Engineer: Two neighbouring methionines on a helix are the most distinctive thing about this site: greasy, flexible and exposed to the binder. The target is a LEA-2 subgroup domain-containing protein from Parvicella tangerina, and the binder is a nanobody. Here are the two chains, numbered sequentially from their first residues.
Target: MKTGVKIGTAVAGTGFSLGLFGLWFSNQIDYQPISIQVHTISATAINFKVVFSVENPTQFNVKVSKQFYEIFIAGHLVSKASAEQSFRVMKRGTSTLLVDLQIKFDDIKEKIPAFNGVDMMLLNDLQVTVSGKLSAKIGVLPVFPIPIRSYFTIGDLL
Starting binder: QVQLVESGGGLVQAGGSLRLSCVVSGSVSSFAPMGWYRQAPGKQRELVAAIIVEDLTSYVDSVKGRFTISKDNAKKTVYLQMNSLKPEDTADYFCNLYRGRGGTLNVWGQGTQVTVSS
What holds them together?

Analyst: Every structure and every ranking we discuss comes from a prediction model; no assay has measured any of it. In the starting model, the target's Met120 and Met121 meet the binder's Pro33 in CDR1, Ala50 in CDR2 and several neighbours. CDRs are the binder's variable loops. Phe31 in CDR1 covers the target's Ile41 and Ser42, while CDR3 reaches the target's Asp125 and Thr153. This design is the first baseline.

Engineer: The first mutant has four replacements: Ser29 to Asp in CDR1, and Ile52 to Ala, Val53 to Ile and Leu56 to Ile in CDR2. How does it do?

Analyst: It scores far below the baseline, which stays. Before the change, Ile52 rests on the target's Met120 and Leu123, Val53 on Ala43 and Phe105, and Leu56 on Phe105, Lys109 and Met120; Ser29 only grazes Leu158. The mutant's pose is too uncertain to read new contacts. Ala52 is smaller and probably fills less of the greasy surface, but four changes together leave the blame unassigned.

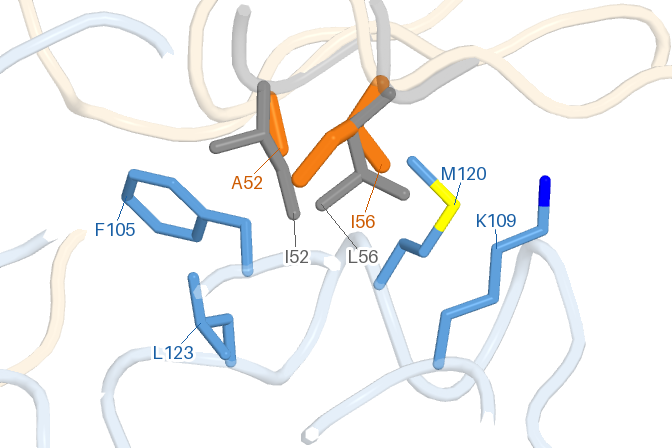
Leu56 to Ile and Ile52 to Ala, old side chains gray and new ones orange, laid onto the baseline's pose, with the target's Phe105, Lys109, Met120 and Leu123 in blue. Here and below, any dashes link polar atoms that lie close in one sampled model; only those that persist from model to model count as bonds in the text.

Engineer: Next is a single replacement in CDR3, Asn96 to Val. Does a greasier side chain suit the methionines?

Analyst: It ranks worse, so the baseline holds. Asn96 lies against the target's Met121, and the model gives no dependable placement for Val96. Valine's greasiness ought to suit a methionine, so the contacts don't explain the drop.

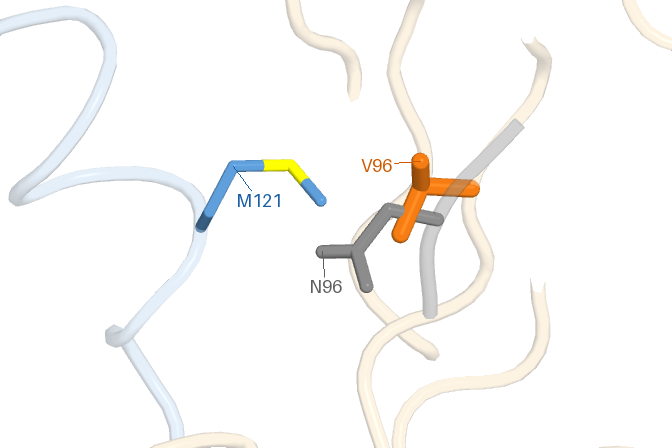
Asn96 to Val, with the target's Met121.

Engineer: And Ile51 to Thr, in CDR2?

Analyst: This mutant is predicted to bind worse, and the baseline is unchanged. Ile51 has only a marginal touch on the target's Met120, and Thr51 has no lasting contact. Elsewhere, Pro33 loses the target's Leu123, Asn96 loses Met121 and Tyr98 loses its hydrogen bond to Asp125; Ser58 gains Asn116. Threonine is more polar than isoleucine, which may support the loop less well.

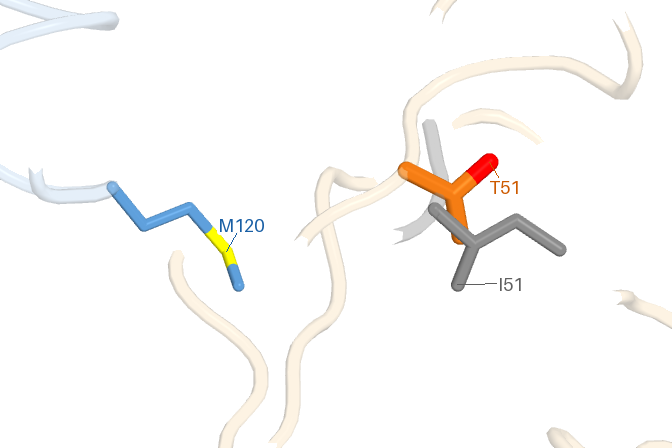
Ile51 to Thr, with the target's Met120.

Engineer: Now three replacements: Pro33 to Asn in CDR1, with Ile52 to Val and Glu54 to Ala in CDR2.

Analyst: Far worse than the baseline, which we keep. Pro33 starts out against the target's Met120, Met121 and Leu123, and Ile52 against Met120 and Leu123, whereas Glu54 has no steady partner. None of the new contacts can be trusted. Polar Asn33 is plausibly a poor match for that greasy patch, though the trio isn't separated.

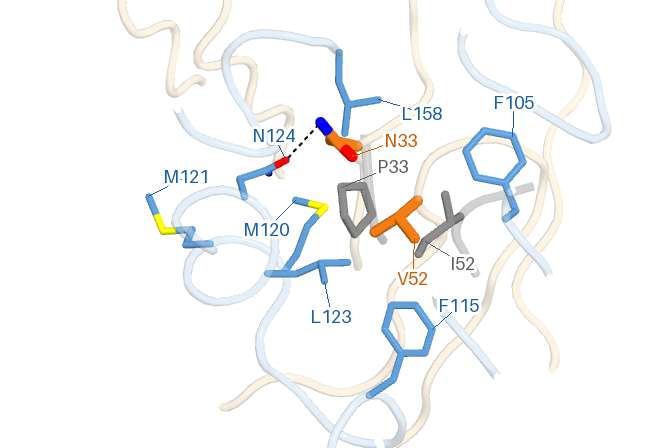
Pro33 to Asn and Ile52 to Val, with the target's Phe105, Phe115, Met120, Met121, Leu123, Asn124 and Leu158.

Engineer: The next mutant combines Met34 to Phe in CDR1, Ile52 to Val and Val53 to Ile in CDR2, and Arg99 to Gln in CDR3.

Analyst: It scores below the baseline, which stays. Ile52 and Val53 make the real contacts here, to the target's Met120 and Leu123 and to its Ala43 and Phe105. Met34 just reaches Met121, and Arg99 just reaches Asn124. The mutant's own interface is unresolved, so the contacts cannot say which replacement costs it.

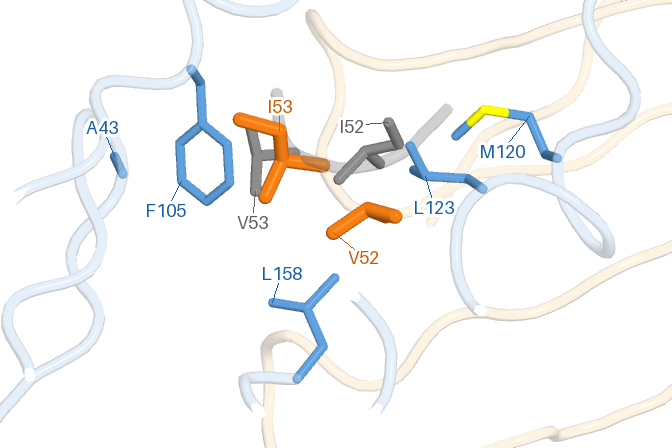
Ile52 to Val and Val53 to Ile, with the target's Ala43, Phe105, Met120, Leu123 and Leu158.

Engineer: What about Phe31 to Lys alone, in CDR1?

Analyst: It ranks worse, and the baseline remains. Phe31 covers the target's Ile41 and Ser42; Lys31 keeps only Ile41. Pro33 also loses Leu123, although the binder's Arg101 gains a salt bridge with the target's Asp156. The likely reason is that a charged side chain suits Ile41 less well than an aromatic ring.

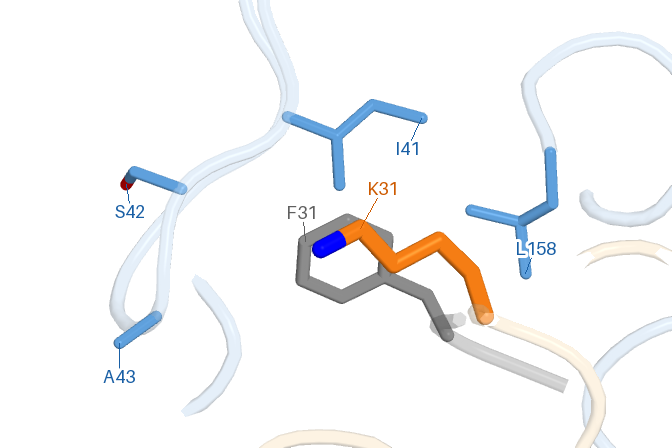
Phe31 to Lys, with the target's Ile41, Ser42, Ala43 and Leu158.

Engineer: Then Arg99 to Gln by itself, in CDR3?

Analyst: This one is predicted to bind better and becomes the new baseline. Residue 99 hardly explains it: Arg99 brushes the target's Asn124, and Gln99 brushes Leu158. The whole pose shifts, however. Phe31 adds Ala43, Pro33 trades Met121 for Leu158, and Tyr37 gains a hydrogen bond to Asp119, while Leu47 loses Val118 and Met121. Removing a positive charge may permit the new pose, but that is a guess.

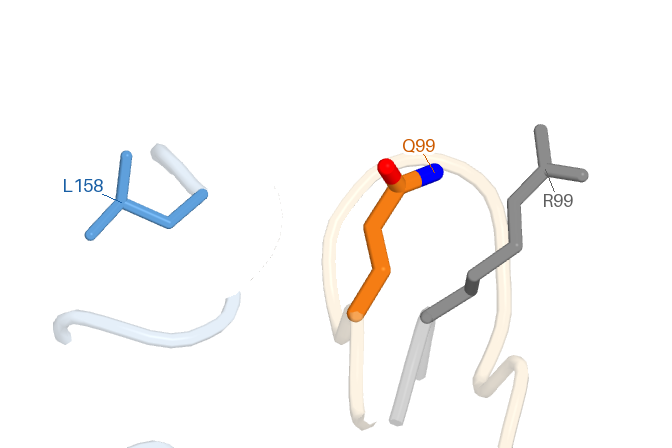
Arg99 to Gln, the old binder laid onto the new pose, with the target's Leu158.

Engineer: With Gln99 in place, consider Phe31 to Asn.

Analyst: It scores below the new baseline, so Phe31 stays. The phenylalanine now covers the target's Ile41, Ser42 and Ala43, and Asn31 keeps only Ile41. Ile52 loses Phe105 and Val53 loses Ala43. One thing improves: the binder's Asp55 no longer sits near the like-charged Asp106. The smaller, polar side chain probably gives up too much greasy cover.

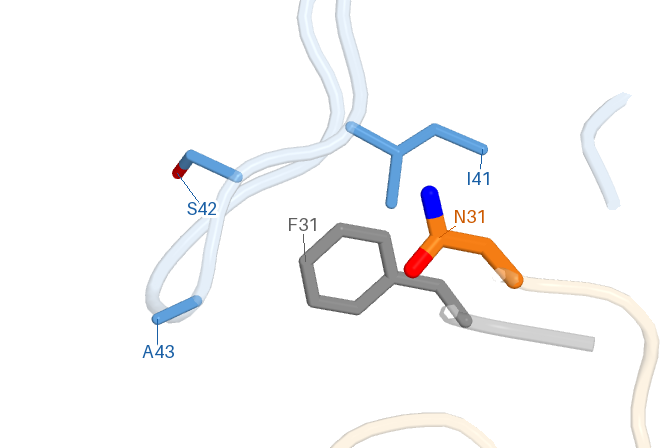
Phe31 to Asn, with the target's Ile41, Ser42 and Ala43.

Engineer: Suppose the ring is kept: Phe31 to Tyr, along with Met34 to Leu in CDR1 and Tyr59 to His in CDR2.

Analyst: It comes out about level with the baseline, which is retained. Tyr31 still covers the target's Ile41, adds Leu158 and hydrogen-bonds to Ile41's backbone, but loses Ser42 and Ala43. Leu34, like Met34, makes only slight contact with the methionines. His59 loses the backbone hydrogen bond that Tyr59 makes to Asn116. The pose shifts too, so gains and losses may simply offset each other.

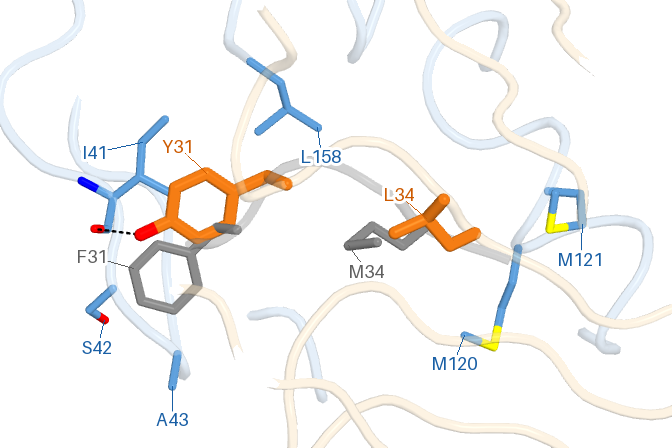
Phe31 to Tyr and Met34 to Leu, with the target's Ile41, Ser42, Ala43, Met120, Met121 and Leu158.

Engineer: Now a negative charge: Phe31 to Glu, with Ile52 to Val and Thr57 to Lys in CDR2.

Analyst: Far below the baseline, which stands. Phe31 gives up its place over the target's Ile41, Ser42 and Ala43, and Ile52 its place on Phe105, Leu123 and Leu158; Thr57 only skims Asn116. The new arrangement can't be read reliably. Glu31's charge probably sits badly on a greasy patch, but it is not tested alone.

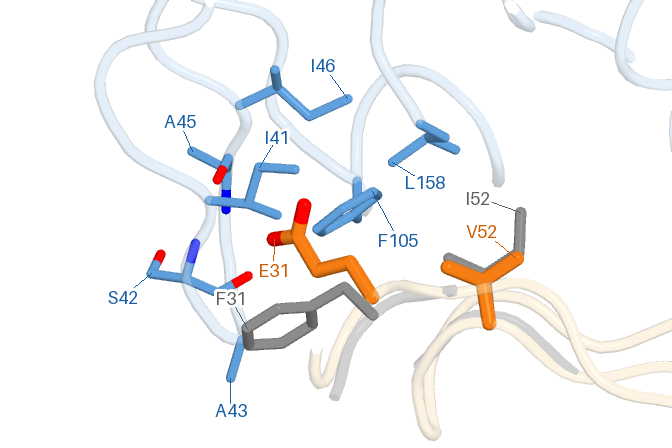
Ile52 to Val and Phe31 to Glu, laid onto the baseline's pose, with the target's Ile41, Ser42, Ala43, Ala45, Ile46, Phe105 and Leu158.

Engineer: And Phe31 to Trp, Ile52 to Arg and Leu56 to Ile together?

Analyst: Again it ranks far worse, and the baseline is kept. Ile52 lies among the target's Phe105, Leu123 and Leu158, and Leu56 rests on Ile108, Lys109 and Phe115. No trustworthy contacts emerge for the replacements. Arg52 would put a charge among greasy side chains, a plausible problem, but the other two changes may contribute.

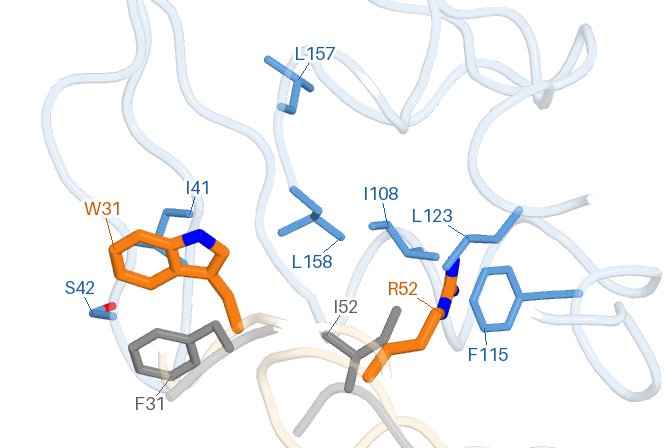
Phe31 to Trp and Ile52 to Arg, laid onto the baseline's pose, with the target's Ile41, Ser42, Ile108, Phe115, Leu123, Leu157 and Leu158.

Engineer: Back to CDR3, with Tyr98 to Lys alone.

Analyst: No real difference in rank, so the baseline doesn't change. Tyr98 covers the target's Met120, Met121 and Asn124. Lys98 keeps Met121 and makes a backbone hydrogen bond to Asn124. The pose moves: Leu47 regains Val118 and Met121, while Phe31 loses Ala43 and Tyr37 loses its hydrogen bond to Asp119. Lysine's long carbon chain can still cover a methionine, which may be why little is lost.

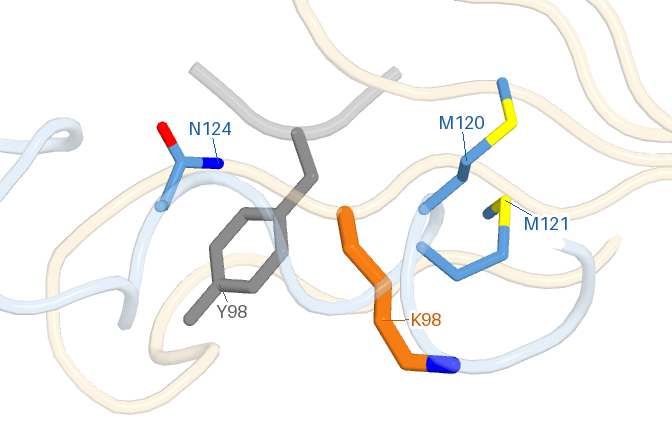
Tyr98 to Lys, with the target's Met120, Met121 and Asn124.

Engineer: Ile52 to Met, on its own?

Analyst: It is predicted to bind far worse, leaving the baseline in place. Ile52 touches the target's Phe105, Leu123 and Leu158, and Met52 has no reliable pose. Both side chains are greasy, so polarity isn't the issue; methionine's longer, more flexible shape may not fit.

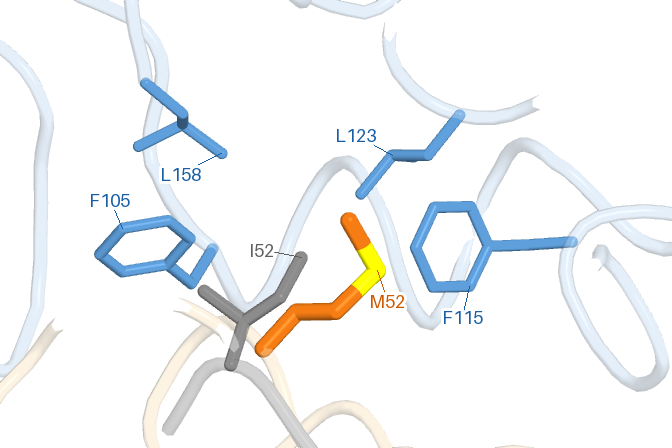
Ile52 to Met, laid onto the baseline's pose, with the target's Phe105, Phe115, Leu123 and Leu158.

Engineer: The next mutant joins Phe31 to Asn with two CDR3 replacements, Tyr98 to Lys and Gly100 to Lys.

Analyst: It ranks better, and all three carry forward into a new baseline. Gly100 barely meets the target, but Lys100 forms a salt bridge with its Asp156 and a hydrogen bond to Thr153. Asn31 covers Ile41 and Leu158, and Lys98 keeps Met121. Asn31 alone scores lower and Lys98 alone changes little, so Lys100's pairing of opposite charges is the likeliest source of the gain, though the combination may matter.

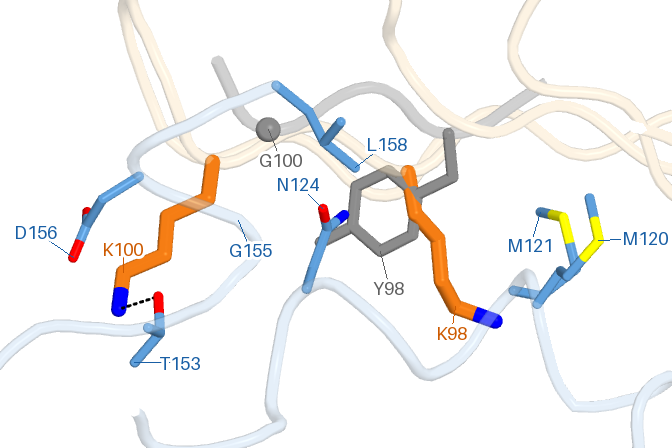
Gly100 to Lys and Tyr98 to Lys, with the target's Met120, Met121, Asn124, Thr153, Gly155, Asp156 and Leu158.

Engineer: On that baseline, take Met34 to Arg in CDR1 with Ile52 to Val, Val53 to Thr and Ser58 to Asp in CDR2.

Analyst: This mutant scores above the baseline and replaces it. Val53 lies on the target's Ile41 and Ser42; Thr53 moves to Ala43 and Phe105 and hydrogen-bonds to Ala43's backbone. Asp58 keeps Ser58's hydrogen bond to Gly117's backbone, trading Met120 for Asn116 and Gly117. Val52 keeps Leu158 but loses Met120, and Arg34 merely grazes Met121, as Met34 does. Thr53's new hydrogen bond may help, but the four effects aren't separated.

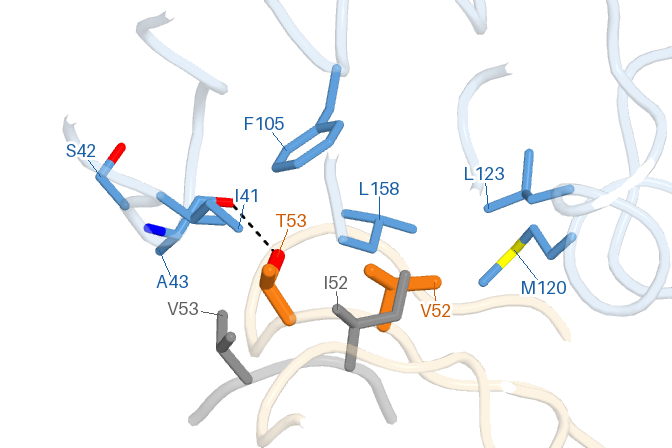
Val53 to Thr and Ile52 to Val, with the target's Ile41, Ser42, Ala43, Phe105, Met120, Leu123 and Leu158.

Engineer: So which design finishes on top?

Analyst: That last mutant is the overall best, ranking far above the starting design, with a confidently predicted interface.
Final binder: QVQLVESGGGLVQAGGSLRLSCVVSGSVSSNAPRGWYRQAPGKQRELVAAIVTEDLTDYVDSVKGRFTISKDNAKKTVYLQMNSLKPEDTADYFCNLKQKRGGTLNVWGQGTQVTVSS

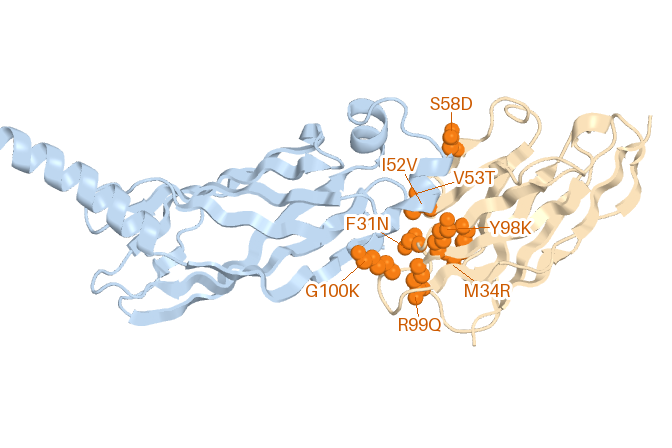
The whole final complex, target pale blue and binder pale orange, with side chains that differ from the start as orange spheres.

Engineer: What does this target want from a binder?

Analyst: The predictions favor compact, greasy contact in the middle and positive charge at one edge. Pro33, Leu47 and Ala50 serve the methionine helix, and Leu56 adds Phe105 and Lys109. Position 52 favors a branched, greasy side chain: isoleucine or valine can work, though valine also appears in losing combinations. Methionine fails there alone, while alanine and arginine fail only in company.

At the edge, Lys100 suits Asp156, and Gln99 is preferred to arginine. Position 98 accepts tyrosine or lysine. Thr53 and Asp58 can hydrogen-bond to the target's backbone, but their separate value is unknown.

Position 31 depends on context: lysine and asparagine each lose to phenylalanine alone, yet asparagine belongs to the best design. The predictions also advise against Asn96 to Val and Ile51 to Thr, and urge caution with Pro33 to Asn and Leu56 to Ile, which appear only in mutants that rank far worse.